# Mutating an antibody Fv against an HMA domain-containing protein

Target, an HMA domain-containing protein from Eubacteriales (possibly one domain of it): MVIGEITLDIDEENKISLQQILGQLEGILQYQLKHRDVIVFYDSQRISYDQILETALQANYHISRFYVTEEEC

Starting antibody Fv: VH: QVQLVQSGAEVKKPGASVKVSCKGSGYNFEDAYMHWVRQAPGQRLEWIGEIDPELGTTYYNQKFKGRVTLTVDISASTAYMELSSLRSEDTAVYYCARLETLEYFLKALDVWGQGTLVTVSS VL: DVVMTQSPLSLPVTPGEPASISCRSSQSLYLLLGRNYLNWYLQKPGQSPQLLIYGASKRFSGVPDRFSGSGSGTDFTLKISRVEAEDVGVYYCMQDKSDPDTFGQGTKVEIK

Here is the predicted structure of the unmutated complex.
Amino acid sequence: MVIGEITLDIDEENKISLQQILGQLEGILQYQLKHRDVIVFYDSQRISYDQILETALQANYHISRFYVTEEEC
Amino acid sequence: QVQLVQSGAEVKKPGASVKVSCKGSGYNFEDAYMHWVRQAPGQRLEWIGEIDPELGTTYYNQKFKGRVTLTVDISASTAYMELSSLRSEDTAVYYCARLETLEYFLKALDVWGQGTLVTVSS
Amino acid sequence: DVVMTQSPLSLPVTPGEPASISCRSSQSLYLLLGRNYLNWYLQKPGQSPQLLIYGASKRFSGVPDRFSGSGSGTDFTLKISRVEAEDVGVYYCMQDKSDPDTFGQGTKVEIK
């Protein structure tokens, strides 16, 4: 399993709705809110970080910056 | 070697402001968030806030929101914390600390400045 | 705020003896794969804090192997297998899962 972490720096305050939207995607393992950041853990063999980004953008969230780290486990 | 060097001790009256500097060296200043933490005499450490040096975006502990401003000067590799409307309970040692990724999915404050004593007395 | 509660608050030790410090959080600090958003710091007398343990159990670079961390969720322990004179100071646990980041009260380890 390759687990990914994508960190999204998002300006909008309603991040709980984003959690609900992303939680419907297959391959999402965990969602965390920390300070300004939305942190999404995913199974990269089931979903790509690009799909997570596109879903957030299609939901009209503005991402100032993102980081991706993937690690084989 | 990574190092954070802070400005010297300050004595202030209630109602004044203080600005503490924190100069980083030995790493690319834009690559790591800078955090600020304080410690009042005999008290636990208390988190103040963070700044992303690349974007200039900040996040503050709500306890300090409205009184604290974090800024950076990237060309000088220096972070600043300004605390306004000072009260006697703001007397503390103020630390800057670098947030570093230590392992995938794990970050921590790995390098701390030497601390800056701010004394607020009438 | 997540409340971090340490026990004991004062821990006098004889050099060469083990020491154990408990830290409890008011909310789960769990991360995937048995990892936790829990760090341990040592503040030696007159110094700034220094990182000892991250992710509840991972030793920071240069930290001697006599230090170990364990626990998950809400209950965490820092152990020193044989206390040395240089280990005196105040030990803090810290959570960085929930806003704001919070620290325990500290445990003062001192030579008796």

The site lay mostly on the target's strands, including hydrophobic Ile3, Leu29 and Phe41, acidic Glu5 and Glu71, and basic Arg65, with His35 and Arg36 in a loop. Numbering is sequential along each chain. All structures and binding effects were predicted rather than measured, and may be mistaken. Each trial was compared with the parent sequence, the best design up to that point.

## Around target His35

Trial 1 made heavy-chain Thr58Ala/light-chain Asp101Tyr. The threonine had grazed target Arg36, and the aspartate had hydrogen-bonded to target His35. The ranking was about level, so the parent sequence stayed. In a shifted pose, the tyrosine bonded to both the side chain and backbone of His35, while heavy-chain Trp47 lost its packing there.

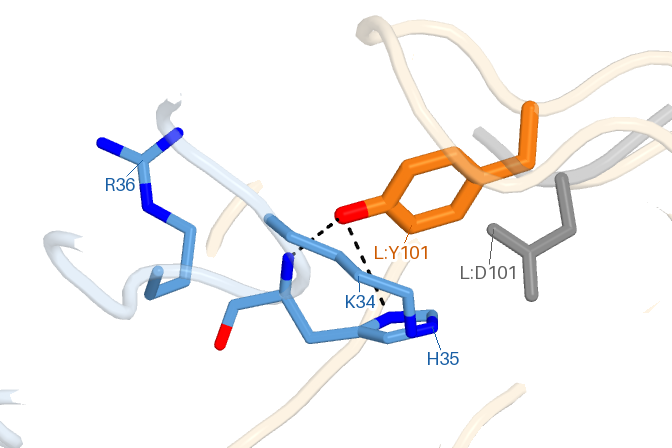
Light-chain Asp101Tyr by target Lys34, His35 and Arg36, with the old side chain gray, the new orange and the target blue. In every panel, a dashed line is a polar contact in that particular model; a bond that most other predictions lack is treated as absent in the text.

Trial 2, heavy-chain Thr57Val/light-chain Asp101Thr, replaced a contact with target Arg36 and the same His35 bond. It roughly tied and was not kept. The pose moved, the valine met target Glu13, and the new threonine skimmed target Lys34. Light-chain Asp101 therefore seemed replaceable.

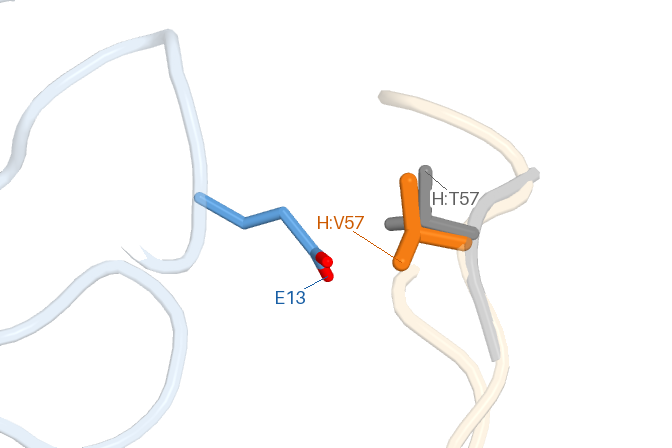
Heavy-chain Thr57Val by target Glu13, with the old binder laid onto the new pose.

Trial 3 introduced heavy-chain Asp52His/light-chain Asp99Tyr. The first aspartate had paired with target Arg65 near Asp9; the second had bonded to the side chain and backbone of target His35. The design ranked worse. The new histidine bonded to target Arg36, and the tyrosine leaned on target Lys34, keeping only the backbone bond to His35. The accompanying pose shift may have disturbed the polar network.

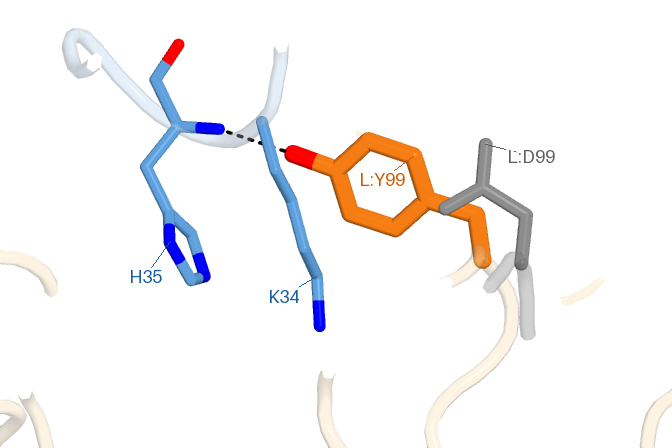
Light-chain Asp99Tyr by target Lys34 and His35, with the old binder superimposed on the new pose.

## The CDR3 loops and their neighbours

Trial 4 made heavy-chain Phe105Asn/light-chain Lys97Leu. The phenylalanine had covered target Ile3, Gly4, Glu5 and Phe41, and the lysine had made a backbone hydrogen bond to target Gln32. The result was a predicted gain, and both mutations were carried forward. The asparagine only brushed target Glu5 and Thr69, but the leucine packed against Gln32, and CDR-L1 gained contacts with target Gln30, Gln32 and Phe41. Better light-chain seating may explain this, although neither mutation was tested alone.

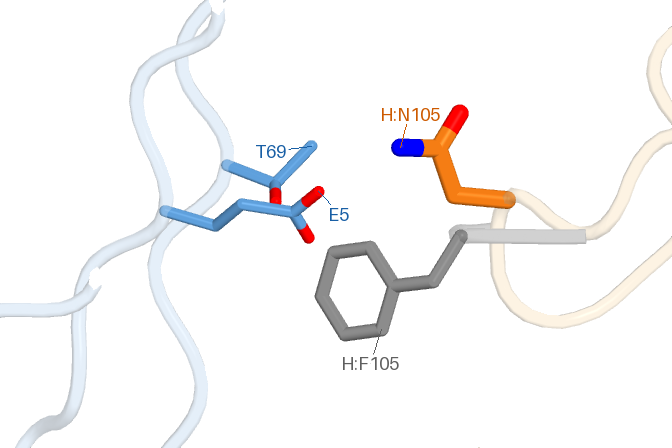
Heavy-chain Phe105Asn by target Glu5 and Thr69, with the old binder laid onto the new pose.

Trial 5, heavy-chain Thr101Arg/light-chain Ser98Thr, changed a threonine without a steady partner and a serine that grazed target Gln32. It came out ahead in the prediction and became the parent sequence. The arginine lay against target Tyr67, the new threonine made no lasting contact, and heavy-chain Tyr33 and Thr57 gained bonds to target Arg36. Arginine's reach plausibly contributed.

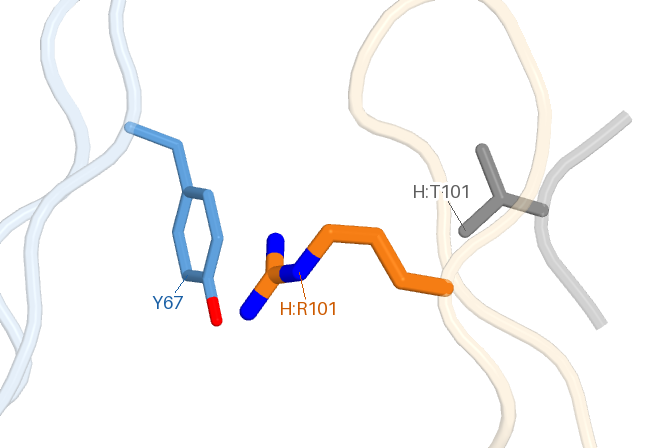
Heavy-chain Thr101Arg by target Tyr67.

Trial 6 tested heavy-chain Leu55Lys/Arg101Ser. The leucine had skimmed target Asp11, Arg36 and Ser64, and the arginine had rested on target Tyr67. This ranked lower. The lysine paired with target Asp9 and bonded to Ser64 but approached target Arg36 and Arg65, while the serine lost Tyr67. Repulsion or lost packing may have outweighed the new salt bridge.

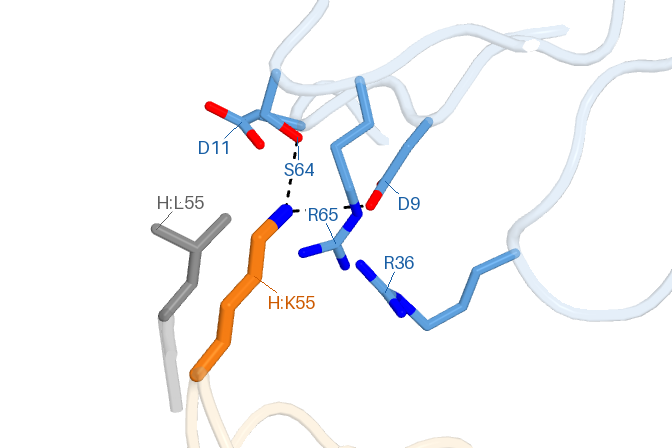
Heavy-chain Leu55Lys among target Asp9, Asp11, Arg36, Ser64 and Arg65.

Trial 7, heavy-chain Asn105Ala/light-chain Asp99Glu, replaced an asparagine by then bonded to target Glu5 and Thr7, and an aspartate holding target His35. The prediction hardly changed, and neither mutation was kept. The alanine grazed Glu5 and the glutamate found no steady partner, suggesting that these hydrogen bonds were dispensable here.

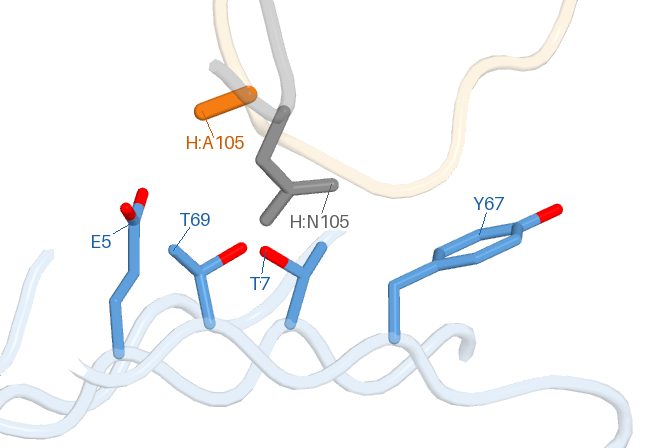
Heavy-chain Asn105Ala by target Glu5, Thr7, Tyr67 and Thr69.

Trial 8 combined heavy-chain Tyr33His/light-chain Leu97Asp. The tyrosine had bonded to target Asp9 and Arg36, and the leucine had lain against target Gln32. A large predicted loss followed. The histidine scarcely reached Arg36, the aspartate traded Gln32 for a salt bridge with target Lys34, and heavy-chain Trp47 and Glu50 lost their packing against target His35. Either mutation could have been responsible.

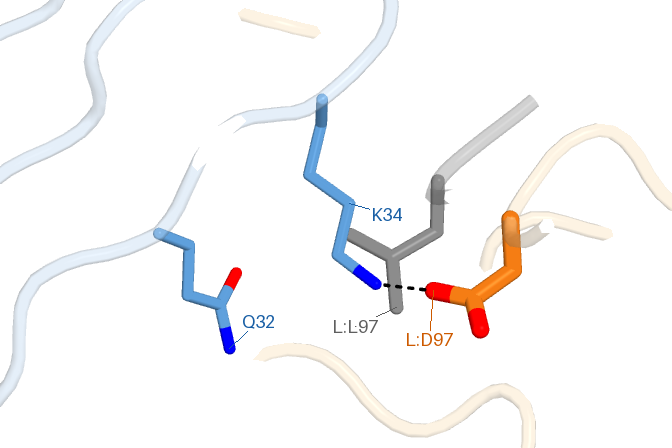
Light-chain Leu97Asp by target Gln32 and Lys34.

Trial 9, heavy-chain Glu54Asp/light-chain Leu97Asp, changed that leucine again and shortened a glutamate paired with target Arg65. It too ranked far worse. The Arg65 bridge survived, while light-chain Asp97 again paired with target Lys34 and heavy-chain contacts with target His35 fell away. The shared mutation was the likely cause, perhaps by pulling the binder out of register.

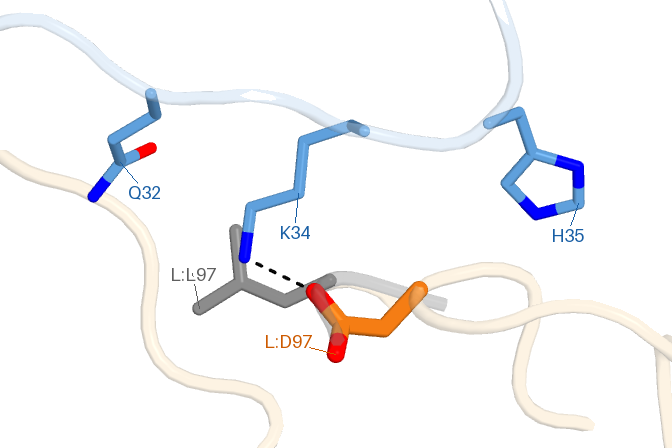
Light-chain Leu97Asp by target Gln32, Lys34 and His35.

Trial 10, heavy-chain Arg101Thr/Asn105Phe, restored two starting residues, replacing the arginine on target Tyr67 and the asparagine bonded to target Glu5 and Thr7. It was a poorer predicted binder. The threonine had no stable contact, and the phenylalanine settled on target Tyr67 and Thr69 instead of its original patch. Given trials 6 and 7, losing the arginine probably mattered, though the bulky ring may also have hurt.

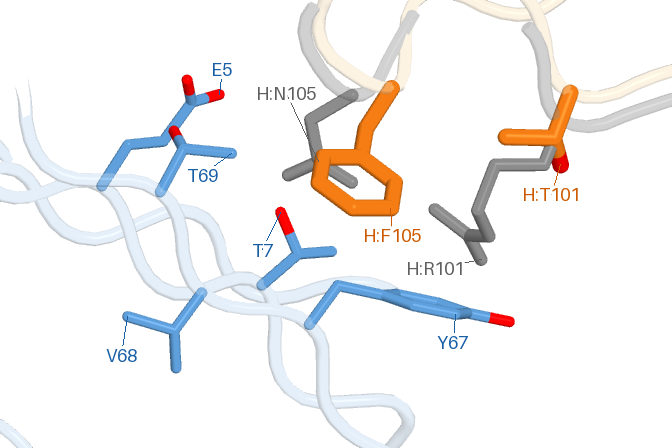
Heavy-chain Arg101Thr/Asn105Phe by target Glu5, Thr7, Tyr67, Val68 and Thr69.

## Around target Arg36, Arg65 and Phe41

Trial 11 made heavy-chain Glu54Trp/Leu55Tyr, replacing a salt bridge to target Arg65 and glancing contacts with target Asp11, Arg36 and Ser64. It came out behind in the prediction. The tryptophan only brushed Arg65, the tyrosine bonded to the Ser64 backbone, and heavy-chain Tyr33 and Thr57 lost their Arg36 bonds. Aromatic bulk seemed a poor substitute for charge pairing.

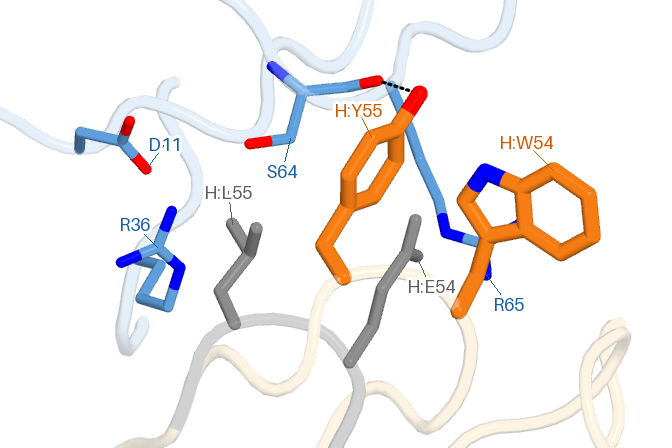
Heavy-chain Glu54Trp/Leu55Tyr by target Asp11, Arg36, Ser64 and Arg65.

Trial 12, heavy-chain Leu55Asn/light-chain Leu33Asp, changed the same loosely engaged leucine and another that covered target Ile3, Phe41 and Glu71. The design ranked far lower. The asparagine had no steady partner, and the aspartate kept Phe41 but sat near target Glu5. An acid on a hydrophobic patch with an acidic rim was probably costly.

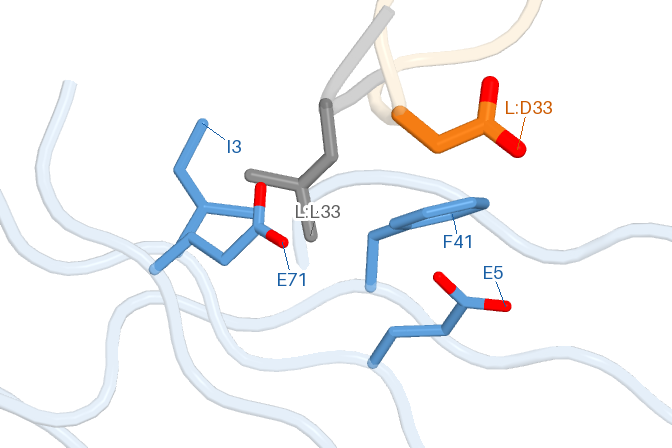
Light-chain Leu33Asp by target Ile3, Glu5, Phe41 and Glu71.

Trial 13 tried heavy-chain Tyr33Lys/light-chain Leu97Tyr, altering the tyrosine bonded to target Asp9 and Arg36 and the leucine against target Gln32. The predicted loss was large. The lysine merely grazed target Asp37. The new tyrosine still met Gln32, but contacts with target His35 thinned. Positive charge near Arg36, or excess bulk at Gln32, could account for this.

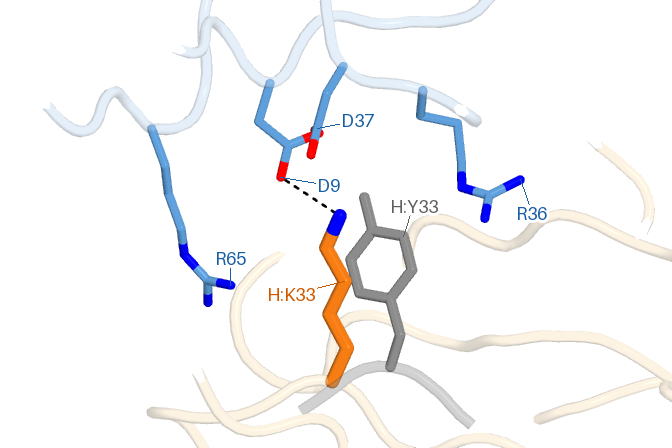
Heavy-chain Tyr33Lys among target Asp9, Arg36, Asp37 and Arg65.

Trial 14, heavy-chain Arg101Ile/light-chain Leu33Tyr, replaced the arginine on target Tyr67 and the leucine on target Ile3, Phe41 and Glu71. It ranked worse. The isoleucine hardly reached Tyr67, and the tyrosine touched target Ile3 and Cys73 but left Phe41. Both replacements appeared to fit less closely.

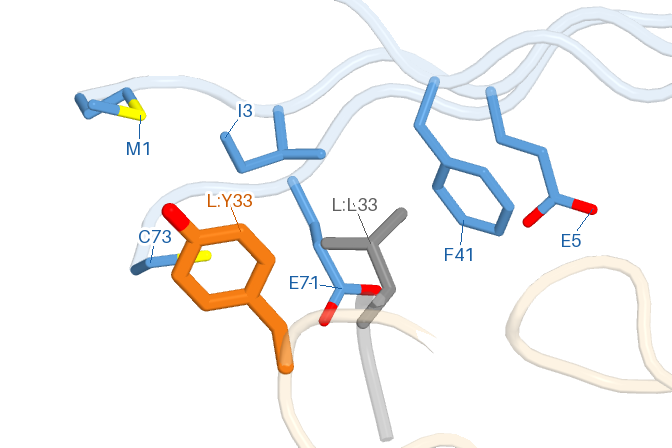
Light-chain Leu33Tyr by target Ile3, Phe41, Glu71 and Cys73.

Trial 15 made heavy-chain Thr57Trp/light-chain Leu32Val. The threonine had bonded to target Arg36, and the leucine had nestled against target Leu29, Gln30 and Phe41. This gave a predicted loss. The tryptophan spread over target Ile10, Asp11, Arg36 and Ser64, while the valine kept a backbone bond to Gln30 but packed only against Phe41. The added ring may not have repaid the shorter side chain's lost packing.

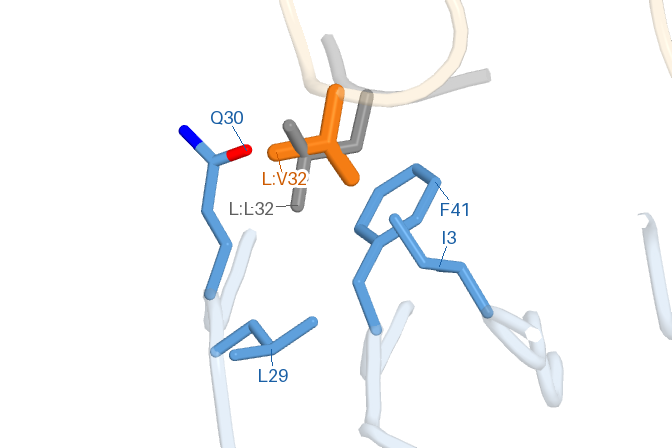
Light-chain Leu32Val by target Ile3, Leu29, Gln30 and Phe41.

## The CDR1 loops

Trial 16 introduced heavy-chain Glu30Thr/Met34Ile. The glutamate had grazed target Arg65, and the methionine had no steady target contact. The design ranked higher and became the parent sequence. Neither new residue held the target. Heavy-chain Leu55 gained packing against Arg65, and heavy-chain Thr57 and Tyr59 against target Arg36, while heavy-chain Tyr33 lost its bonds. The contacts gave no clear explanation; an indirect effect on loop shape was possible.

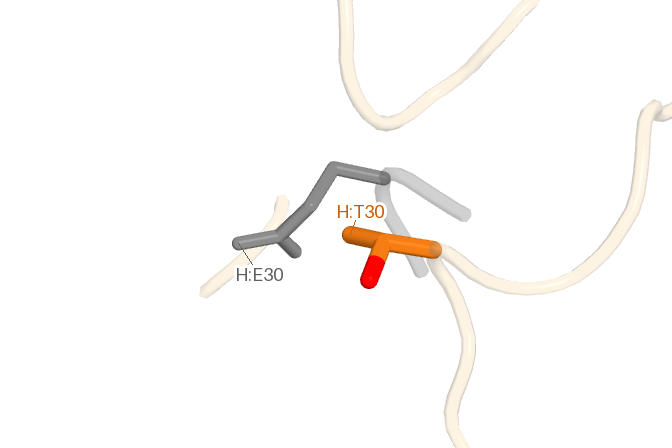
Heavy-chain Glu30Thr, with no target residue near enough to draw.

Trial 17, light-chain Leu32Phe/Pro100Val, changed the leucine on target Leu29, Gln30 and Phe41 and a proline without steady target contact. It was a far poorer predicted binder. The phenylalanine kept those contacts and added target Ile3, while the valine made none and neighbouring light-chain Asp99 lost its side-chain bond and packing with target His35. Removing proline may have loosened CDR-L3, although crowding by the ring was not excluded.

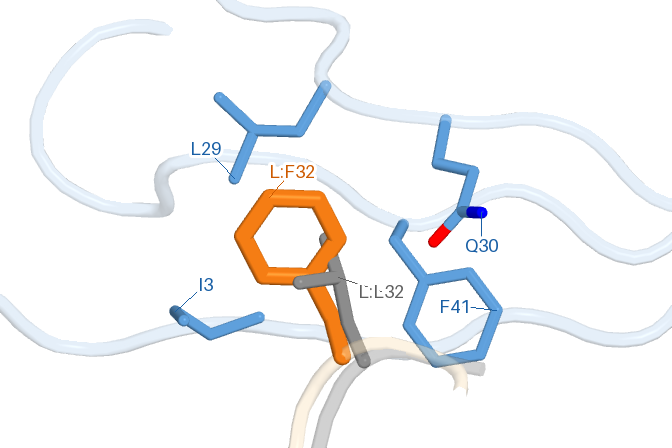
Light-chain Leu32Phe by target Ile3, Leu29, Gln30 and Phe41.

## The whole interface

The best design, from trial 16, carried heavy-chain Glu30Thr/Met34Ile/Thr101Arg/Phe105Asn and light-chain Lys97Leu/Ser98Thr. It ranked far better than the start, with moderate confidence in its predicted interface.

Final sequence: VH: QVQLVQSGAEVKKPGASVKVSCKGSGYNFTDAYIHWVRQAPGQRLEWIGEIDPELGTTYYNQKFKGRVTLTVDISASTAYMELSSLRSEDTAVYYCARLERLEYNLKALDVWGQGTLVTVSS VL: DVVMTQSPLSLPVTPGEPASISCRSSQSLYLLLGRNYLNWYLQKPGQSPQLLIYGASKRFSGVPDRFSGSGSGTDFTLKISRVEAEDVGVYYCMQDLTDPDTFGQGTKVEIK

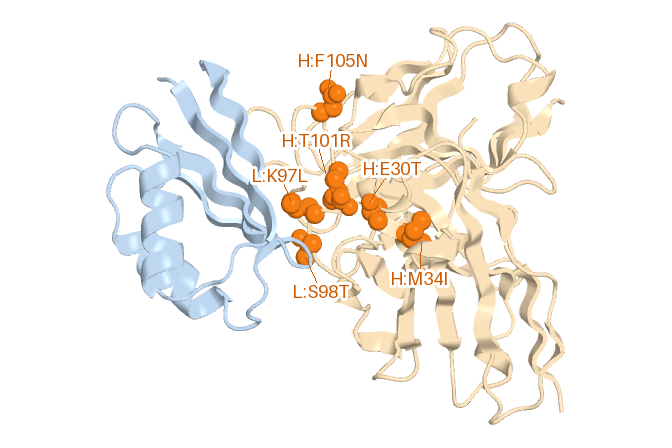
The final complex, with the target pale blue, the binder pale orange and the changed side chains as orange spheres.

The predictions favored leucines at light-chain 31 to 33 over the patch around target Phe41, light-chain Leu97 against target Gln32, and light-chain Arg35 paired with target Glu5 and Glu71. Target His35 was held by a ring and acids: heavy-chain Trp47 and Glu50, and light-chain Asp99 and Asp101, though the last two tolerated some replacements. Heavy-chain Asp52 and Glu54 matched the charge of target Arg65, while heavy-chain Thr57 and Tyr59 packed against target Arg36. Long arginine was favored at heavy-chain 101, despite ending beside target Arg65, and a small side chain sufficed at heavy-chain 105.

Because mutations came in pairs, single-residue preferences remained inferences. The predictions argued most strongly against aspartate at light-chain 97. They also disfavored designs with an acid at light-chain 33, resized leucines at light-chain 32, 33 or 97, lysine or extra aromatic bulk in CDR-H2, or replacements of heavy-chain Tyr33 or light-chain Pro100.